The target is a PIN domain-containing protein from Pseudomonadota.

Target sequence: MKGYLLDTNYLIYLADPNANPTKKAEVLQDLALKLEDPETLLFLTPLIRYEVLRGVEWDNIEKLNTLKSALKAFQTIDINDDIADLARNLFRLDKANQKNGSKKVIEKYQFDMFHFATAKENDLEILSKDRDMTAIENLFKKI

Starting minibinder sequence: NIIPILIFLAEILLPLIPESDDSEKARRDRAQLEKLLRQLQALEEASNDDGSDPKDEEEYQKLRKELIRFIRRVLKQ

In silico complex, binder last:
């Protein structure tokens, strides 16, 4: 049984009718490959849902409803205290590393720490497009 | 039960089938996809009414495999 957490860019390319069709086709093919396994599980979180939907222009109700409907197809994992605590420690370690001259990781990727923590606490693999979790994984190894 | 995800994937794929290449193949691919979509929609409605019918599970696995194979074939082109 293999569980995946779909991050924001992956879902946007998949669900947004105006997304780049080449990138959309790549994500669709990747997802179809994973769904060859009938025991595949696909998840998102309320935070990922927020990230996907917050970019919709205020007046564009049609796009908002289209994306909301698409997101309903996936199961939701709630963000609990254990997830928040891990995300907090990733943030705190990154901040400590900044004082020691290390490059800042977290300012750009605050939500990505929550996504990473969700995946770790639930034993999921993150499906992402154009995003690299390596810096956050390196922080995690030092905790 | 991932029927809603399968319906969503079929709906995403439909506009990706090339219209500028309005060949007999493209017409057949669109027709096959529309048929799969109707079958998945009918199965979703039936599952909501009855829940755990073994015939529904067998049909679900058949349509899932057929759709996924279809997606991979069409996007390989």
């Amino acid at each position: 049984m293999k569980g995946y957490l779909l991050d924001t860019n992956y879902l946007i390319y998949l669900a947004d009718p105006n997304a780049n069709p080449t990138k959309k086709a790549e994500v669709l093919q990747d997802l179809a490959l994973k769904l060859e396994d009938p025991e595949t599980l696909l998840f998102l979180t309320p935070l990922i849902r927020y990230e996907v939907l917050r970019g919709v222009e205020w007046d564009n109700i049609e796009k908002l409803n289209t994306l909301k409907s698409a997101l309903k197809a996936f199961q939701t994992i709630d963000i609990n205290d254990d997830i928040a605590d891990l995300a907090r420690n990733l943030f705190r370690l990154d901040k400590a590393n900044q004082k020691n001259g290390s490059k800042k990781v977290i300012e750009k990727y605050q939500f990505d720490m929550f996504h990473f923590a969700t995946a770790k606490e639930n034993d999921l693999e993150i499906l992402s497009k154009d995003r690299d979790m390596t810096a956050i994984e390196n922080l995690f190894k030092k905790i | 039960n991932i029927i809603p995800i399968l319906i969503f994937l079929a709906e995403i794929l439909l506009p990706l089938i090339p219209e500028s290449d309005d060949s007999e193949k493209a017409r057949r691919d669109r027709a096959q996809l529309e048929k799969l979509l109707r079958q998945l929609q009918a199965l979703e409605e039936a599952s909501n009414d009855d829940g755990s019918d073994p015939k529904d599970e067998e049909e679900y696995q058949k349509l899932r495999k057929e759709l996924i194979r279809f997606i991979r074939r069409v996007l390989k082109q």

All structures and binding outcomes described here are computed predictions, and none has been measured.

## Mutant 1: L9M, I12V

Both mutations lie in helix 1 of the binder, where L9 rests against target L28 and I12 against target L14 and K24. The modelled interface improves, and the mutant becomes the running best. M9 keeps L28 and extends to target L31, A32 and L35, while V12 trades L14 for L28. Flexible methionine probably covers this hydrophobic stretch more fully than leucine, although the smaller valine may share the credit.

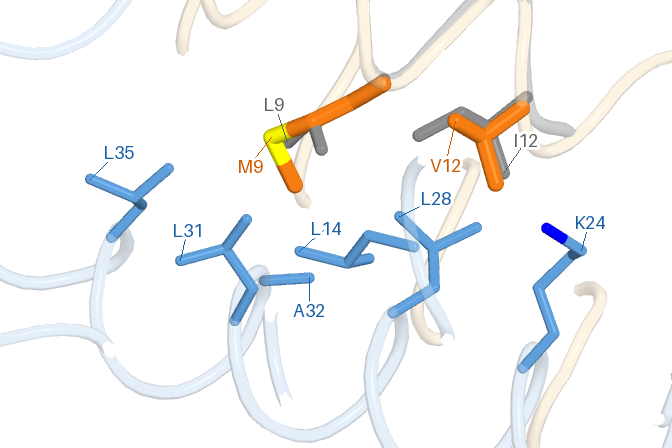
L9M and I12V near target L14, K24, L28, L31, A32 and L35, with old side chains in gray, new ones in orange and target residues in blue. These views use one predicted model apiece and draw its polar contacts as dashes; the discussion ignores those that don't recur across predictions.

## Mutant 2: I68V, I71M, R72F

In binder helix 3, I68 contacts target A32, L35 and E36, and I71 contacts L28 and A32. R72 lies along target A32 and L33 and forms a salt bridge with E36. With these mutations the modelled interface deteriorates. V68 loses A32, M71 keeps its partners, and F72 touches the same residues without the salt bridge. Thinner packing at 68 or an awkward fit of the ring at 72 could be responsible.

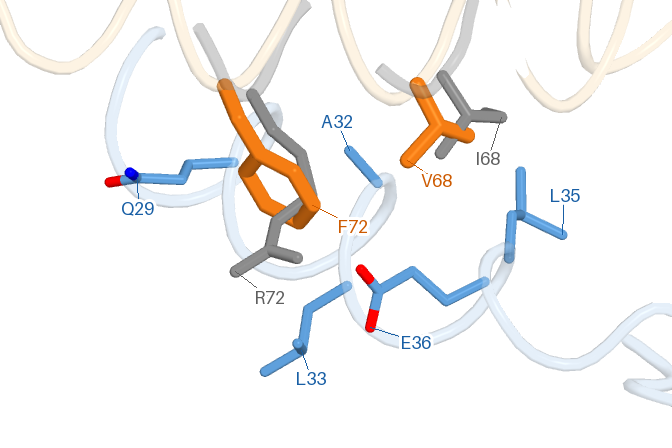
R72F and I68V beside target A32, L33, L35 and E36.

## Mutant 3: P4F, V12L, L75A

Binder P4 touches target A73, V12 sits against K24 and L28, and L75 covers A25, L28 and Q29. The modelled interface deteriorates sharply. F4 still meets A73, but L12 exchanges K24 for L14, and A75 only grazes the target. Binder L13 and L16 also lose contacts. Alanine probably leaves a gap, and the longer residue at 12 may displace its neighbours.

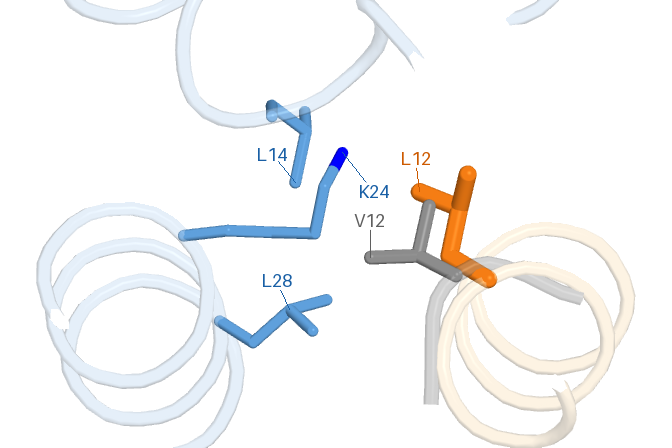
V12L with target L14, K24 and L28.

## Mutant 4: I5M, V12L, I71L

Binder I5 lies against target L42, A73 and F74, V12 against K24 and L28, and I71 against L28 and A32. A large deterioration of the modelled interface follows. M5 retains its partners, but L12 again shifts from K24 to L14, and L71 loses L28. All three residues remain hydrophobic, so shape is the likely problem, with V12L a recurring suspect.

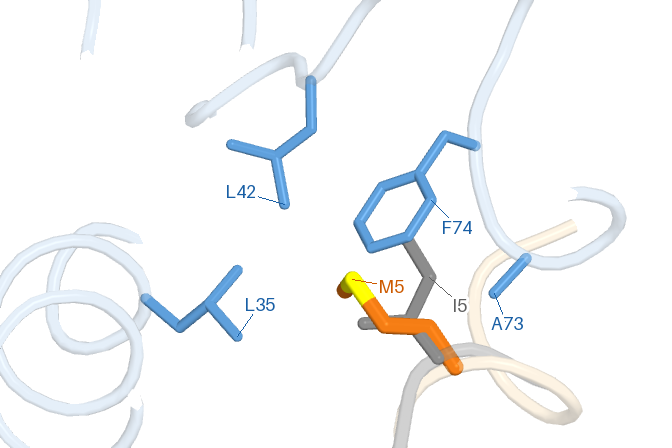
I5M near target L35, L42, A73 and F74.

## Mutant 5: I5T, P15E, R72I

Binder I5 contacts target L42, A73 and F74, and P15 has no steady partner. R72 contacts target A32 and L33 and pairs with E36. The modelled interface improves, so all three mutations join L9M and I12V in the running best.

T5 hydrogen-bonds to the backbone of A73 and still touches F74. E15 meets target P17 and forms a salt bridge with K24, while I72 preserves the packing of arginine without its charge. The salt bridge to E36 thus appears dispensable. The gain could come from the new polar contacts, from nonpolar packing at 72, or from removing a proline that interrupts helical hydrogen bonding.

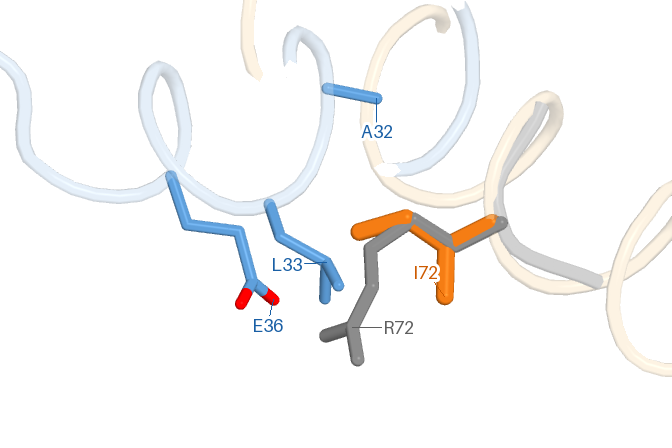
R72I against target A32, L33 and E36.

## Mutant 6: E15R, L16K, L75F

Binder E15 touches target P17 and pairs with K24, L16 lies across P21, K24 and A25, and L75 meets L28 and Q29. Here the modelled interface deteriorates greatly. F75 adds target A25, but R15 has no stable contact and K16 only brushes the surface. Binder M9 and L13 both lose L28. Placing two positive charges near K24 plausibly pushes this end of helix 1 away.

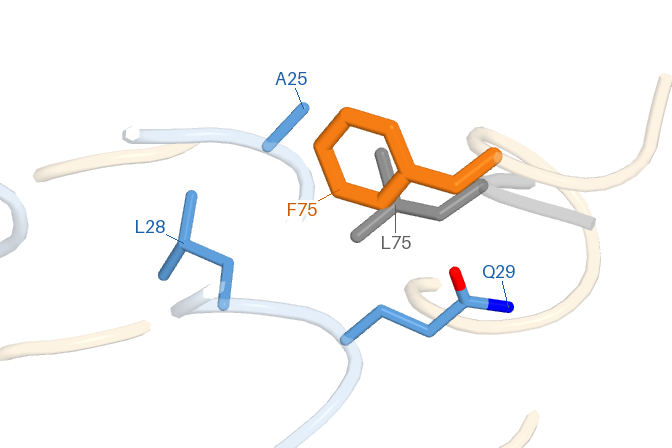
L75F beside target A25, L28 and Q29.

## Mutant 7: E15Y, L16Q, I71R

These mutations replace binder E15, the partner of target P17 and K24; L16, which covers P21, K24 and A25; and I71, which contacts L28 and A32. The modelled interface deteriorates severely, and the binder can no longer be placed with confidence. New contacts cannot be assigned, but polar side chains at 16 and 71 would be expected to suit these largely nonpolar sites poorly.

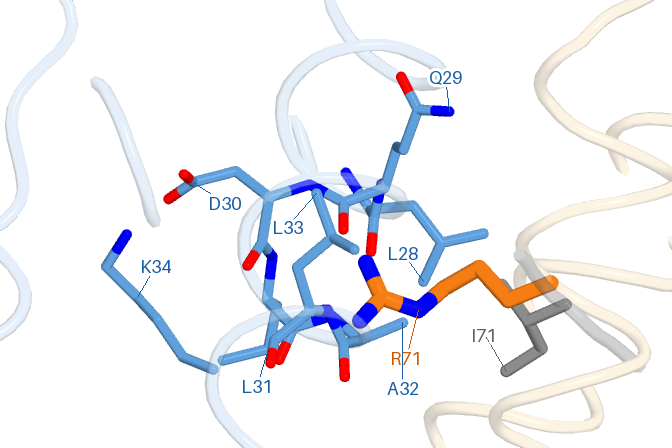
I71R, with the mutant laid onto the earlier design's pose, near target L28, Q29, L31, A32 and L33.

## Mutant 8: F8L, R64K

Binder F8 spans target L14, A15, A70, A73 and F74. R64, in helix 3, touches target P38 and hydrogen-bonds to the backbone of L35 and D37. The modelled interface is essentially unchanged, and the running best stays. L8 gives up L14 and A15, and K64 loses the hydrogen bonds. Binder V12 now reaches L14 and P4 reaches A73, which may compensate.

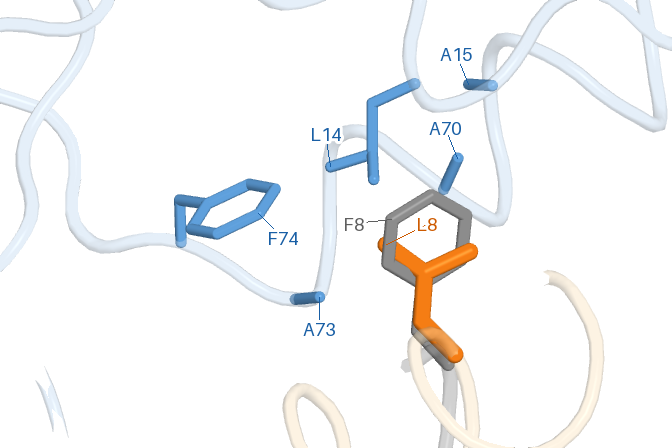
F8L among target L14, A15, A70, A73 and F74.

## Mutant 9: F8L, M9Y, V12L

Binder F8 contacts the target patch from L14 and A15 to F74, M9 covers L28, L31, A32 and L35, and V12 meets K24 and L28. The result is a steep deterioration of the modelled interface. L8 keeps only A70, Y9 loses L28 and A32, and L12 touches only L14. Since F8L was tolerated before, the larger residues at 9 and 12 are the likelier cause, perhaps by propping the helix off the surface.

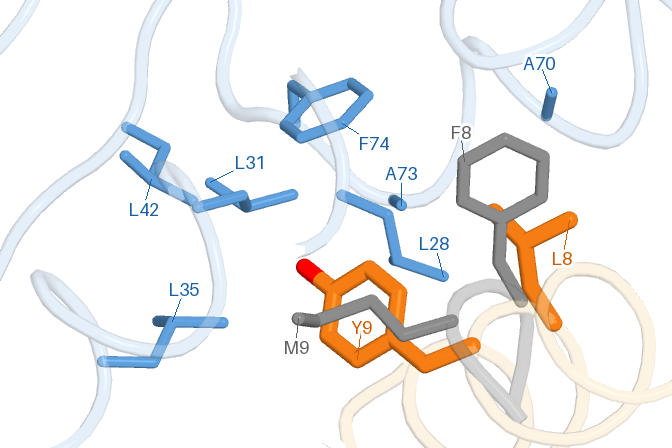
M9Y and F8L near target L28, L31, L35, A70, A73 and F74.

## Mutant 10: V12K, L16A, R64A

In the running best, V12 and L16 together cover target P21, K24, A25 and L28, while R64 bonds to the backbone of L35 and D37. The modelled interface deteriorates drastically, leaving no reliable binding geometry to inspect. Lysine at 12 would bring a charge close to both K24 and nonpolar L28, and the alanines would remove contacts at opposite ends of the site.

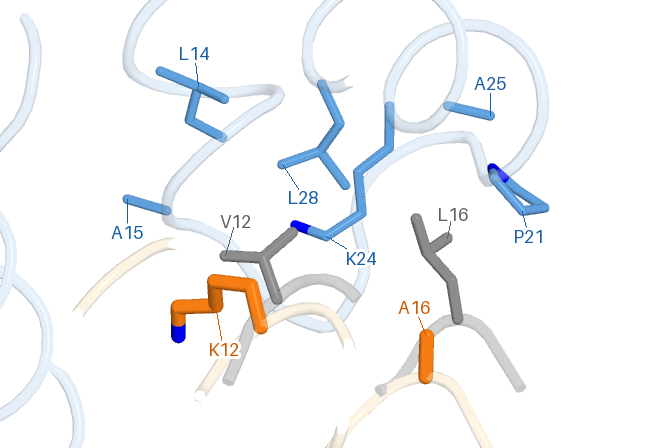
V12K and L16A with target P21, K24, A25 and L28.

## Mutant 11: E15V, I71P, K76R

Binder E15 contacts target P17 and K24, I71 rests on L28 and A32, and K76 only skims Q29. Again the modelled interface deteriorates greatly. V15 loses the salt bridge, P71 exchanges L28 for Q29, and R76 makes no lasting contact. Proline probably distorts helix 3, consistent with binder I72 losing A32 and R64 losing its bond to D37.

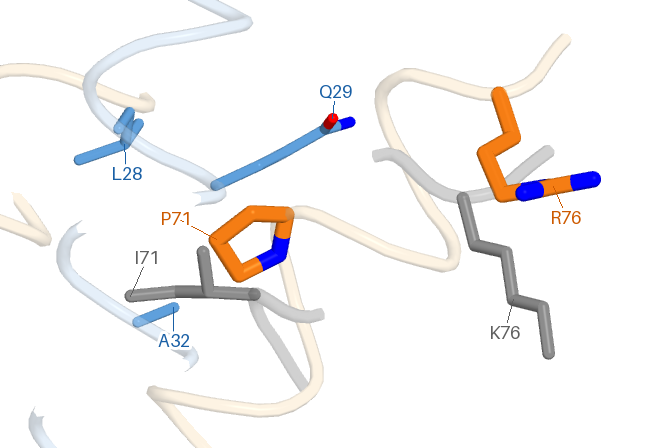
I71P and K76R beside target L28, Q29 and A32.

## Mutant 12: L16K, R64A

Binder L16 covers target P21, K24 and A25, and R64 engages L35, D37 and P38. The modelled interface suffers a large deterioration. A64 disengages and K16 makes only glancing contact. As in mutant 6, binder V12 loses K24 and L13 loses L28. This repeated pattern, together with the tolerance of R64K, points to the loss of L16, although R64A may contribute.

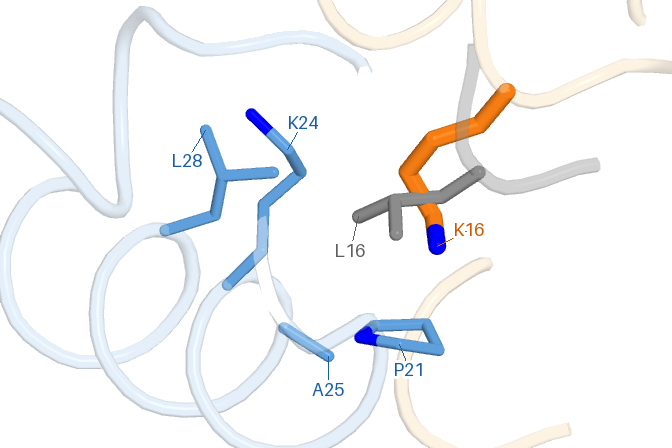
L16K near target P21, K24, A25 and L28.

## Mutant 13: T5V, E15S

Binder T5 hydrogen-bonds to the backbone of target A73 and touches F74, while E15 contacts P17 and pairs with K24. The modelled interface holds roughly steady, and neither mutation is kept. V5 lies against A73 and F74, and S15 scarcely reaches K24. Neither polar interaction seems essential, perhaps because each mostly replaces bonds to water. Valine has nearly the shape of threonine, which may matter more.

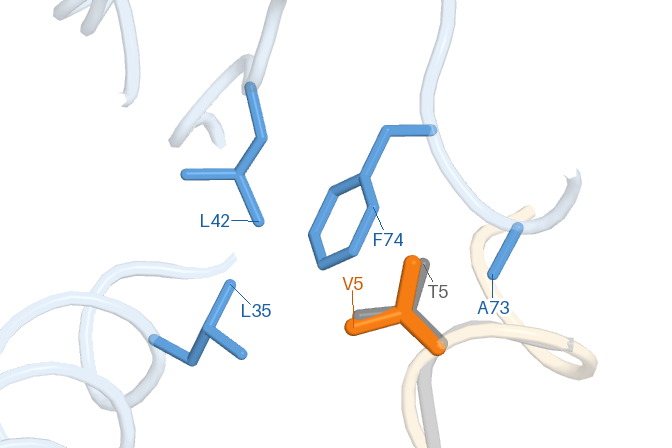
T5V with target L35, L42, A73 and F74.

## Mutant 14: F8R, E15N

Binder F8 lies against target L14, A15, A70, A73 and F74, and E15 against P17 and K24. Little changes in the modelled interface, so the running best remains. R8 keeps A70 and A73 and hydrogen-bonds to the backbone of L14, while N15 hydrogen-bonds to K24. The aliphatic stem of arginine may replace part of the ring's packing while its tip finds a polar partner.

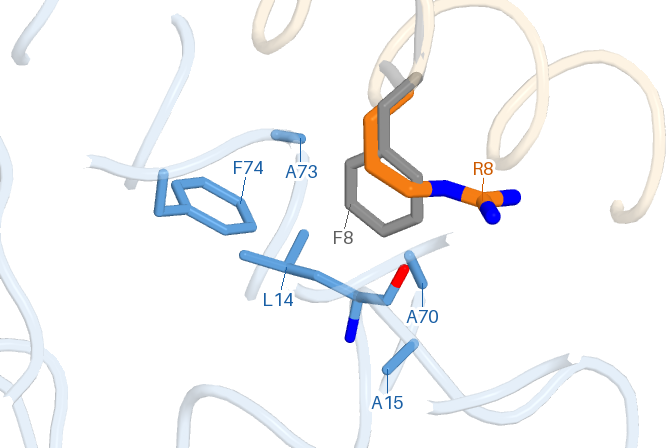
F8R among target L14, A15, A70, A73 and F74.

## Mutant 15: F8L, D50N

F8L removes the ring that spans target L14, A15, A70, A73 and F74. D50, in binder helix 2, has no steady target contact. The modelled interface stays about the same, and the mutations are not carried forward. N50 is likewise unengaged, and L8 repeats its contacts from mutant 8, with binder V12 taking up L14. This nearly isolated test suggests that position 8 need not be aromatic.

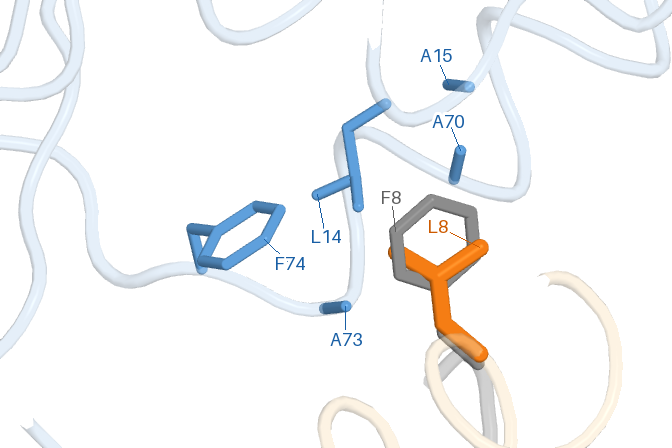
F8L beside target L14, A15, A70, A73 and F74.

## Mutant 16: L13V, E15G, I68V

Binder L13 touches target L28, E15 contacts P17 and K24, and I68 meets A32, L35 and E36. The modelled interface deteriorates. Both valines keep their partners, but G15 has none, and binder I71 loses L28. Since serine is tolerated at 15, the lost salt bridge is an unlikely explanation by itself. Glycine may loosen the helix, or the shorter side chains may pack less snugly.

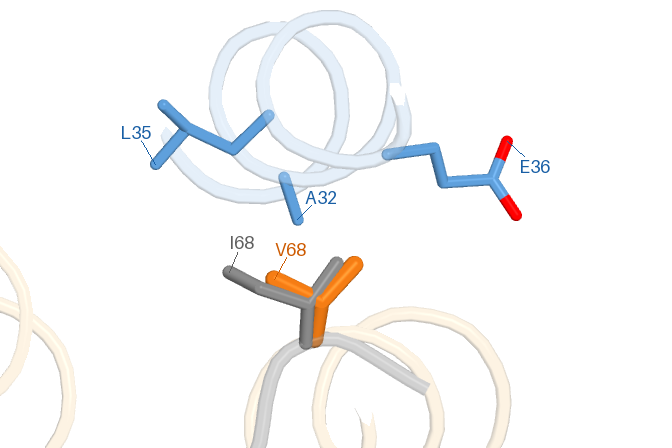
I68V against target A32, L35 and E36.

## The final design

The best design overall is mutant 5, which carries I5T, L9M, I12V, P15E and R72I. Its modelled interface improves greatly on that of the starting design and is predicted with confidence.

Final sequence: NIIPTLIFMAEVLLELIPESDDSEKARRDRAQLEKLLRQLQALEEASNDDGSDPKDEEEYQKLRKELIRFIIRVLKQ

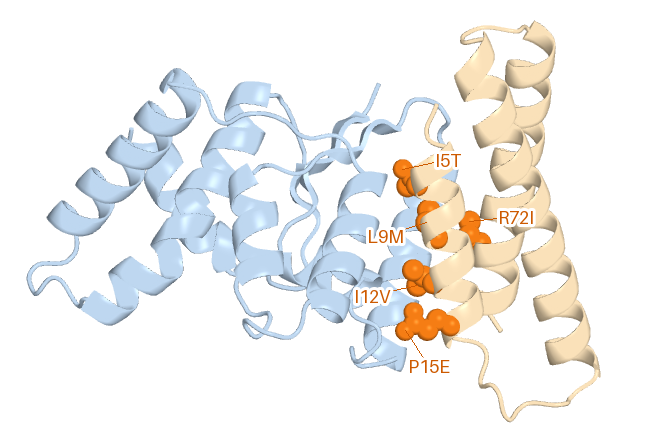
The final complex, with the target in pale blue, the binder in pale orange and side chains that differ from the start as orange spheres.

The predictions favor a closely fitted hydrophobic surface on binder helices 1 and 3, centred on target L28, A32 and L35. In helix 1, this means flexible methionine at 9, compact valine at 12, and leucine at 13 and 16. In helix 3, it means isoleucine at 68, 71 and 72 and leucine at 75. Because the mutations came in groups, these individual preferences are inferences.

The edges appear more permissive. Position 5 accepts threonine or valine, position 8 phenylalanine, leucine or arginine, position 15 glutamate, serine or asparagine, and position 64 arginine or lysine. The predictions argue against larger residues at 9 and 12, positive charges at 12, 15 and 16 near target K24, and proline or arginine at 71. They also disfavor shortening the side chains at 16, 68 and 75, and possibly 64.